# Editing a nanobody against a CopY family regulator

An arginine in a loop of the target, a CopY family transcriptional regulator from Mycobacteriales, met the starting nanobody in three ways: through salt bridges, side-chain packing and a backbone hydrogen bond. All structures and binding effects described here were computed, and none was measured.

Target sequence: MRRASGQLEESILDLLGEHTELSVAQAREHLGSDLAHTTVMTALVRLHGKGLVDRERRGRSFVYTLNAPVDEIPALRAAMRMRTELGTRAERADVLASFVAALDPEDEATLRELLAKSDAAEHHR

Starting nanobody: EVQLVESGGGLVQPGGSLTLSCAASGFTVSRYLNAWYRQAPGKKRELVAGIFSDGDTFYMDSVKGRFTISRDNAKNSVYLQMNSLRAEDTAVYYCATLRGYYDDDDGDYIDEELWGQGTLVTVSS

Predicted starting complex, target first:
Amino acid sequence: MRRASGQLEESILDLLGEHTELSVAQAREHLGSDLAHTTVMTALVRLHGKGLVDRERRGRSFVYTLNAPVDEIPALRAAMRMRTELGTRAERADVLASFVAALDPEDEATLRELLAKSDAAEHHR
Amino acid sequence: EVQLVESGGGLVQPGGSLTLSCAASGFTVSRYLNAWYRQAPGKKRELVAGIFSDGDTFYMDSVKGRFTISRDNAKNSVYLQMNSLRAEDTAVYYCATLRGYYDDDDGDYIDEELWGQGTLVTVSS
């Protein structure tokens, strides 16, 4: 059976899609209380650091929510994996060139449109 | 009574190294998740690295391979070794201890964040 923070993180994202918001204790309850509180807390902290969840202090605990609509989470996960792959390689330009060269025409057009919107949007960002 | 105190910040040239220290008092640091965060001017505080009670570590992609978190249980201290520093590493660095515990008196889980006051790292030619 696989044990990895990535598997736990994916399970937590699925739960947040189902339950709107969760504390560490609530997420632990859904995942199986044999997981340590700190194990689940760490996964939520990592998801927060990755920008996939937001958190809010509610009383003496945090509640966590998805940072995007649930139906967008698979795409956001894929985008985060792509950024991780790119960020860990010394030859980033070569990786990007190969990725762009392999795009089919529809995806290329979409990428061009998104880049144009980013250039024209908020200057003060 | 409960306190985290960072030290070791300073001015360093690109490619240089610094070691940040975080001395804990009033609690045993090795029982909890300890992390370093940083906050650059005008930006949100972001996670950098963490160390679990069992000694396992994790790093955000932006620092992986350059930074090393460690803990000295006898000195009740956490360290961040920063190598190959870049201008984008300029920030106030905060030590944090993240702990969840059950409060028998209230019958509830508490998520507690303990923060130091921060130490400034400036990477500049």

That arginine, target R60, paired with D103 and D106 in the binder's CDR3, while binder L33, F52, F58 and L98 rested against the target helix bearing T42, V45 and R46. Each candidate was made from the best design so far, called the template. Below, residues belong to the binder unless marked as the target's.

## F52T, R99I, D108W and D111Y

The predicted effect of these edits on binding was unfavorable. D111 had hydrogen-bonded to target H37, R57, R60 and F62, largely through backbone atoms, and the candidate had no reliable placement. A bulky tyrosine may have disturbed that network, though the other edits could share the blame.

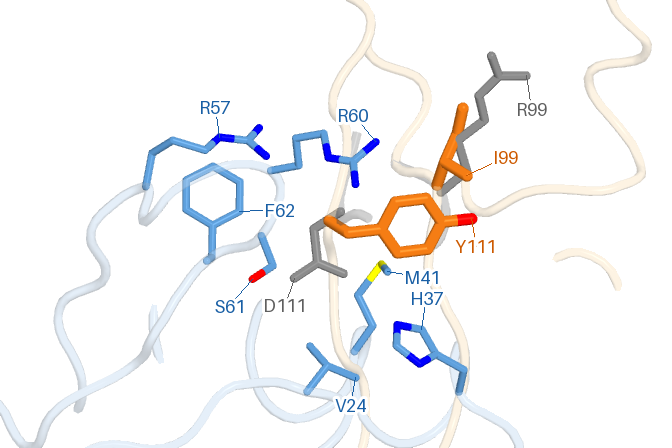
D111Y and R99I laid onto the template's pose near target H37, M41 and R60, with old side chains gray, new ones orange and target residues blue. Here and below, any dashes link polar atoms that lie close in one sampled model; only those that persist from model to model count as bonds in the text.

## F52Y and G100S

With F52Y and G100S, predicted binding ranked alongside that of the template, which was retained. Y52 lay against target T42 as phenylalanine had. S100 gained a hydrogen bond to target H37 while D111 lost its own, possibly an even trade.

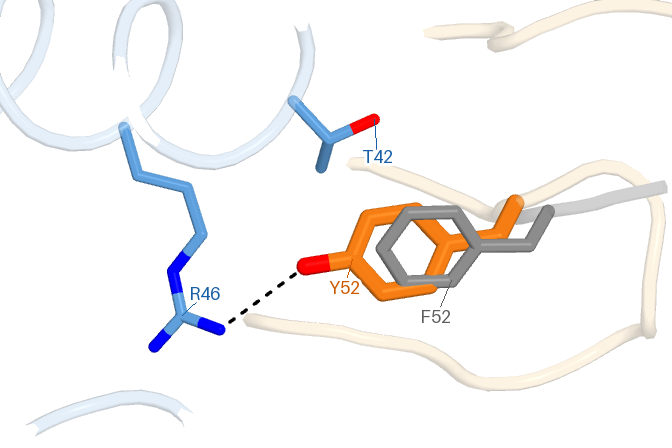
F52Y beside target T42 and R46.

## F58N, Y109F and D111E

This form was predicted to perform better against the target and became the template. The pose shifted, and position 58 moved from target R46 to G49 and K50. Lacking a hydroxyl, F109 gave up a hydrogen bond to target R28 and nestled among target V24, H37, T38 and M41. The longer E111 kept the backbone bonds and reached target Y64. Any of these changes could have helped.

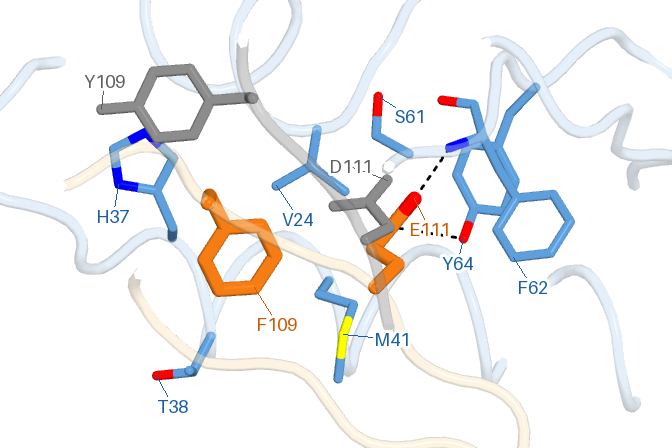
D111E and Y109F among target V24, H37, M41 and Y64.

## F52V, Y59W and I110F

These edits weakened predicted binding. F52 had covered target V45 and R46, whereas the smaller valine only grazed target T42. Position 59 made no lasting contact in either form. F110 still leaned on target R60, but salt bridges from D106 and D108 to that arginine vanished, as did one from D54 to target R46, plausibly explaining the decline.

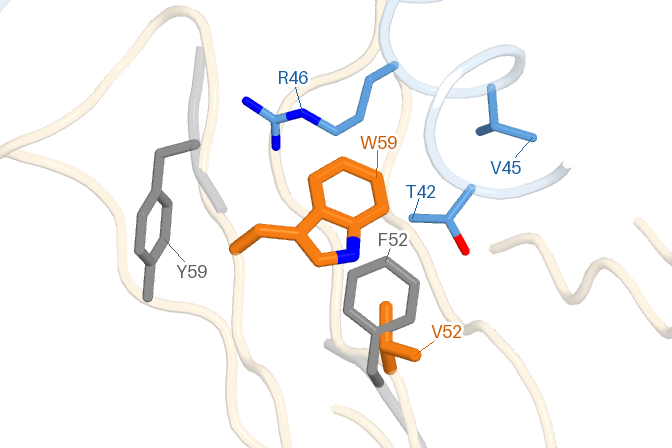
F52V and Y59W with target T42, V45 and R46, the old binder laid onto the new pose.

## D108N and E111S

Per the model, binding after D108N and E111S moved sharply downward. Both edits removed a negative charge: D108 had paired with target R60, and E111 had bonded to target R57, R60, F62 and Y64. No dependable pose emerged, perhaps because the neutral replacements suited this basic surface poorly.

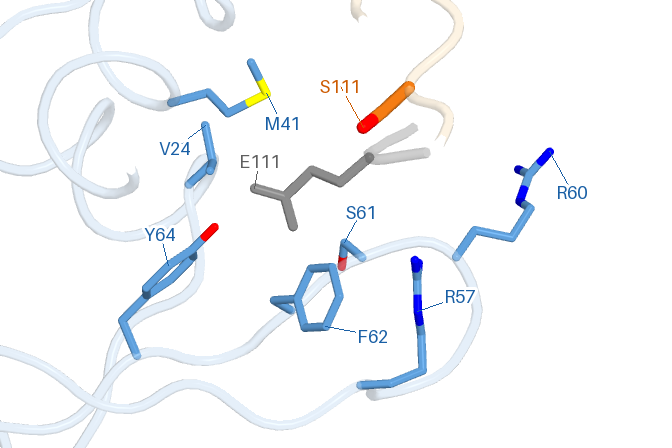
E111S laid onto the template's pose near target R57, F62 and Y64.

## F52E, N58D, E112D and E113F

The computed effect of this set on binding was strongly unfavorable. The candidate could not be placed with confidence. E113F removed an acid that had bridged to target R55 and R57, and F52E put a charge where a ring had covered target V45. Either could have been costly, as could the accompanying edits.

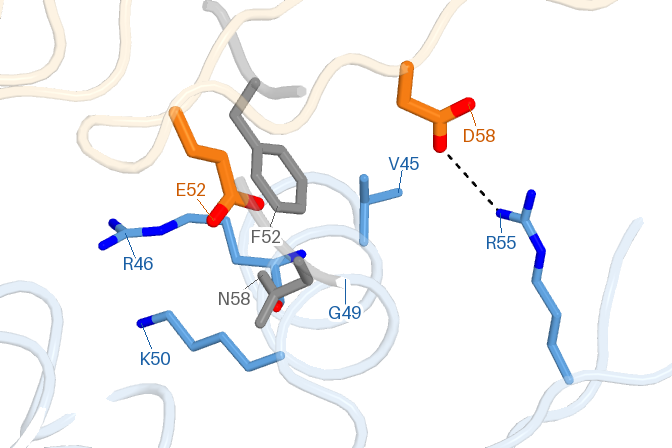
F52E and N58D near target V45, R46, G49 and K50.

## F52D, D54E, I110D and E111Y

With these edits, the candidate ranked far below the template in predicted binding. Its pose was uncertain. Acids replaced two hydrophobic contacts, F52 on the target helix and I110 on target R60, while the acid facing target R46 grew longer and E111 gave way to a ring. No single cause could be separated.

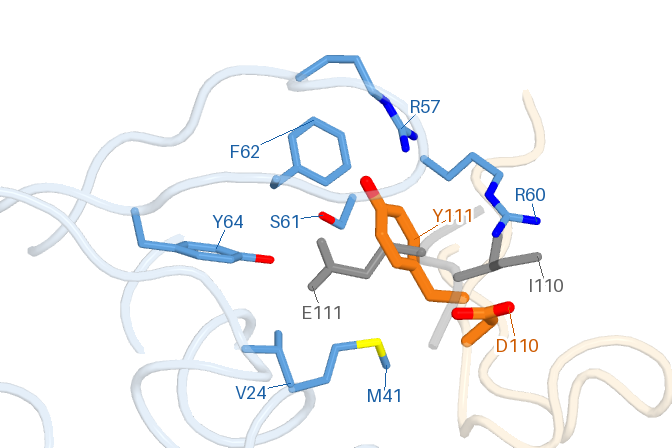
E111Y and I110D laid onto the template's pose near target R57, R60 and F62.

## F109Y and E111D

This form was predicted to perform far worse than the template. The edits restored two starting residues while keeping N58, and no convincing pose resulted. This template may have depended on F109 fitting against target V24 and M41, or on E111 reaching target Y64.

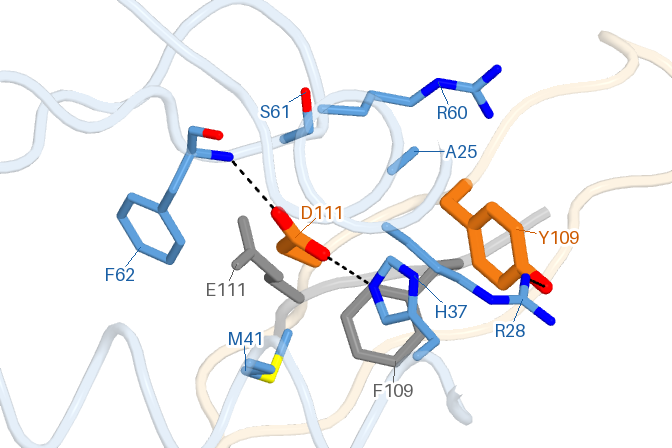
E111D and F109Y near target A25, R28, H37 and F62.

## F52L, S53M, D54F and L98N

Together these edits weakened modelled binding. In a shifted pose, L52 lay on target T42, and N98 touched target V45 and hydrogen-bonded to target R55. Neither M53 nor F54 held a contact, so the lost salt bridge between D54 and target R46 may have gone uncompensated.

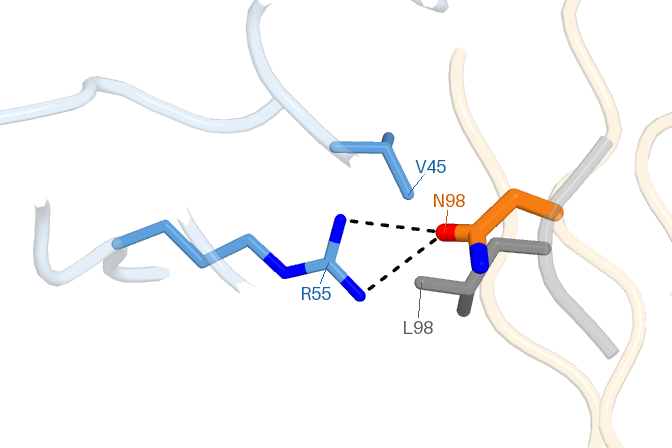
L98N beside target V45 and R55.

## N58Y, R99M, Y102S and I110W

Computed binding moved downward after these edits. Y102 had packed against and hydrogen-bonded to target H37, which serine scarcely reached. Y58 only brushed the target helix, and M99 had no steady partner. W110 stayed on target R60, but D106 lost its salt bridge there. Several small losses probably added up.

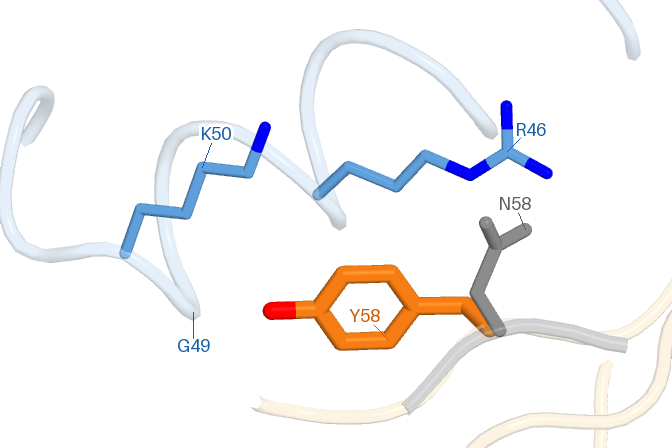
N58Y near target R46, G49 and K50, the old binder laid onto the new pose.

## N58W and E111M

This pair had a strongly unfavorable predicted effect on binding. No trustworthy pose was found. Methionine roughly matches glutamate in length but cannot reproduce its polar bonding near target F62 and Y64, and tryptophan may have crowded target G49 and K50.

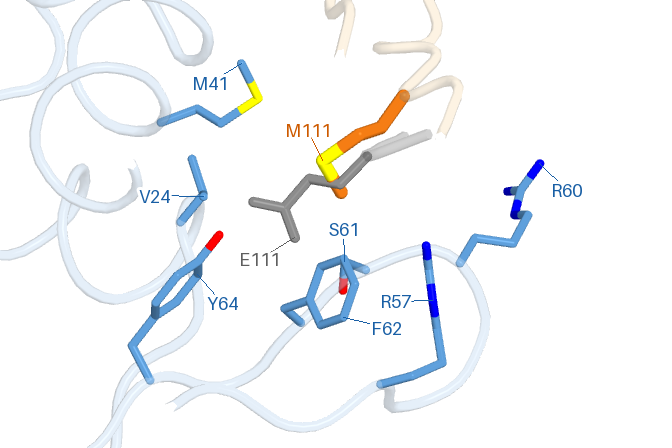
E111M laid onto the template's pose near target M41, F62 and Y64.

## F52D and N58F

With F52D and N58F, the candidate ranked above the template in predicted binding and replaced it. The pose shifted: F58 settled on target R46, previously covered by F52, while D52 only skimmed target T42. M60 gained contact with target G49, and L98 with target V45. This packing may have outweighed the losses, which included the salt bridge from D54 to target R46.

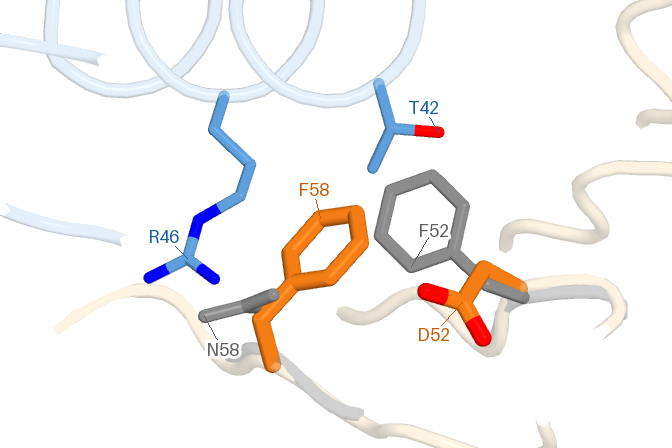
N58F and F52D beside target T42 and R46, the old binder laid onto the new pose.

## L33Y, D56E, E111Y and E113G

This form was expected to bind far worse than the template. Its placement was unresolved. L33 had fitted against target M41, T42 and V45, where tyrosine may be too large. Glycine removed the side chain that had paired with target R55 and touched target F62, and the acid at 111 was also gone.

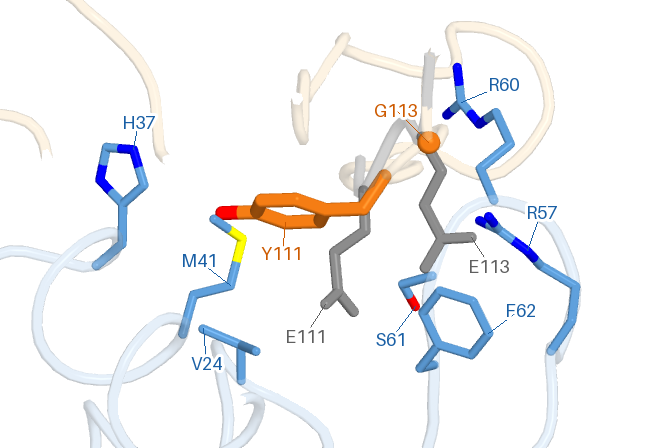
E111Y and E113G laid onto the template's pose near target R57, R60 and F62.

## F58V and F109S

These edits greatly weakened predicted binding. V58 still touched target R46 and added target K50, while S109 kept target H37 but lost target V24. M60 also left target G49. New salt bridges from D52 and D56 to target R46 apparently could not make up for two missing aromatic rings.

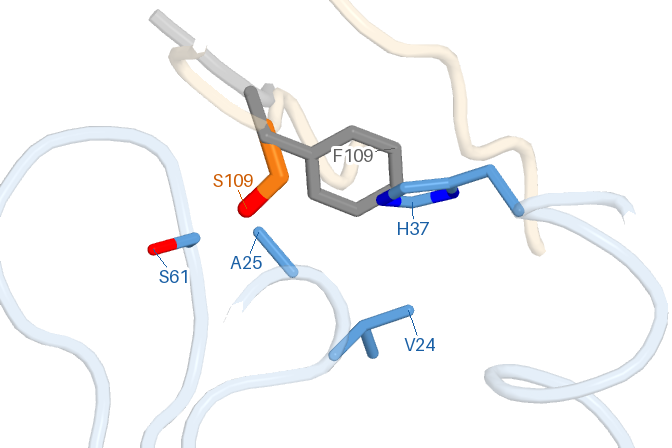
F109S near target V24, A25, H37 and S61.

## R99M, G100I, F109Y and E111D

Per the model, binding moved upward with these edits, and the candidate became the template. G100 had hardly reached the target, but isoleucine packed against target V24, H37, T38 and M41. Y109 lay on target A25 and H37 and made a backbone hydrogen bond to target S61. D111 kept the backbone bonds but lost target Y64, and position 99 remained peripheral.

F109Y and E111D had fared badly in an earlier template, so context mattered. I100 plausibly filled the patch once covered by F109, although no candidate isolated its effect.

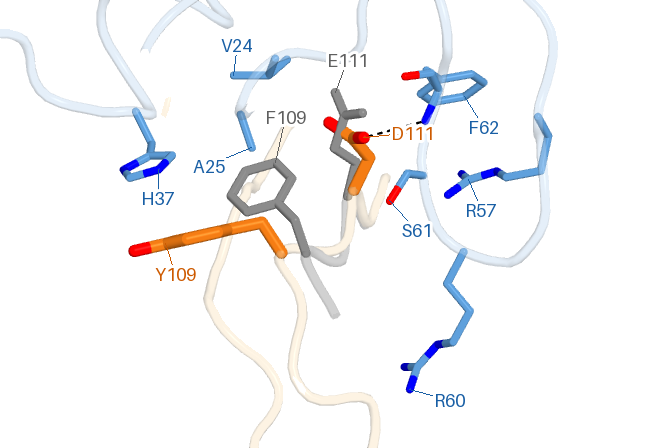
E111D and F109Y among target A25, H37, R60, S61 and F62.

## M99G and D111Y

The predicted effect of M99G and D111Y on binding was unfavorable. Position 99 still only grazed target M41, but the pose shifted. Y111 left the target's R57 to F62 segment for target V24, A25 and H37, and I100 lost most of its packing, suggesting that the two competed for one patch.

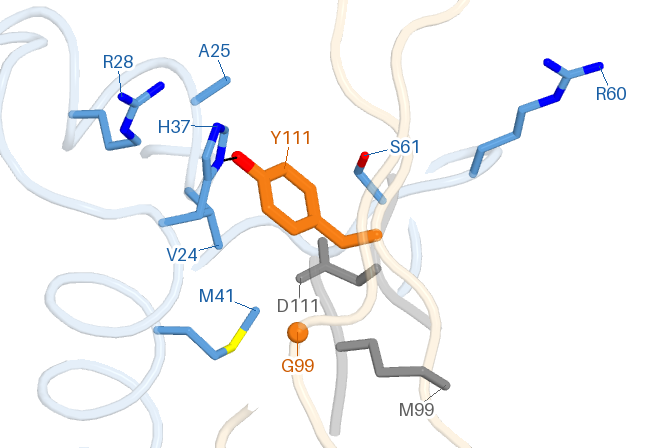
D111Y and M99G near target V24, A25, H37 and M41.

## What the target wants from a binder

The best design came from the R99M, G100I, F109Y and E111D candidate, and its predicted binding ranked far above the start. Because positions 58, 109 and 111 had reverted, its net edits were F52D, R99M and G100I.

Final nanobody: EVQLVESGGGLVQPGGSLTLSCAASGFTVSRYLNAWYRQAPGKKRELVAGIDSDGDTFYMDSVKGRFTISRDNAKNSVYLQMNSLRAEDTAVYYCATLMIYYDDDDGDYIDEELWGQGTLVTVSS

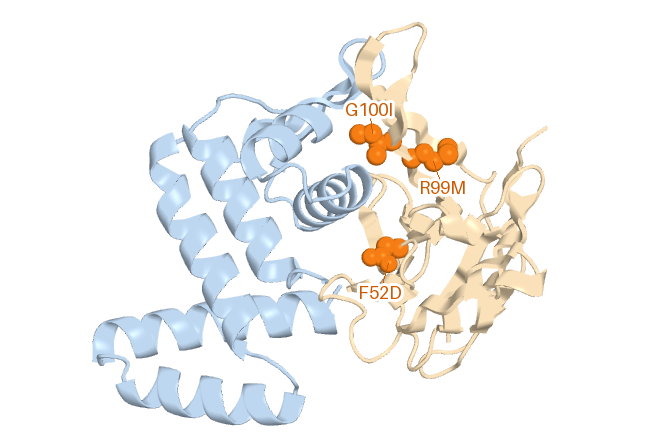
The final complex, with the target pale blue, the binder pale orange and side chains that differ from the start as orange spheres.

The predictions favored hydrophobic cover on the target's helices: L33 and L98 over target M41 and V45, F58 on target R46, and I100 with an aromatic residue at 109 around target H37. Position 52 could do without its ring when F58 was present.

Along the target's basic loop and strands, they favored acids: D103 and D106 facing target R60, E113 facing target R55, and aspartate or glutamate at 111, where the two backbones met.

They disfavored neutral residues at 111, aromatic or acidic replacements for I110, and shrinking positions 58 and 109 together. Since every candidate combined edits, these preferences are inferences that may depend on the surrounding template.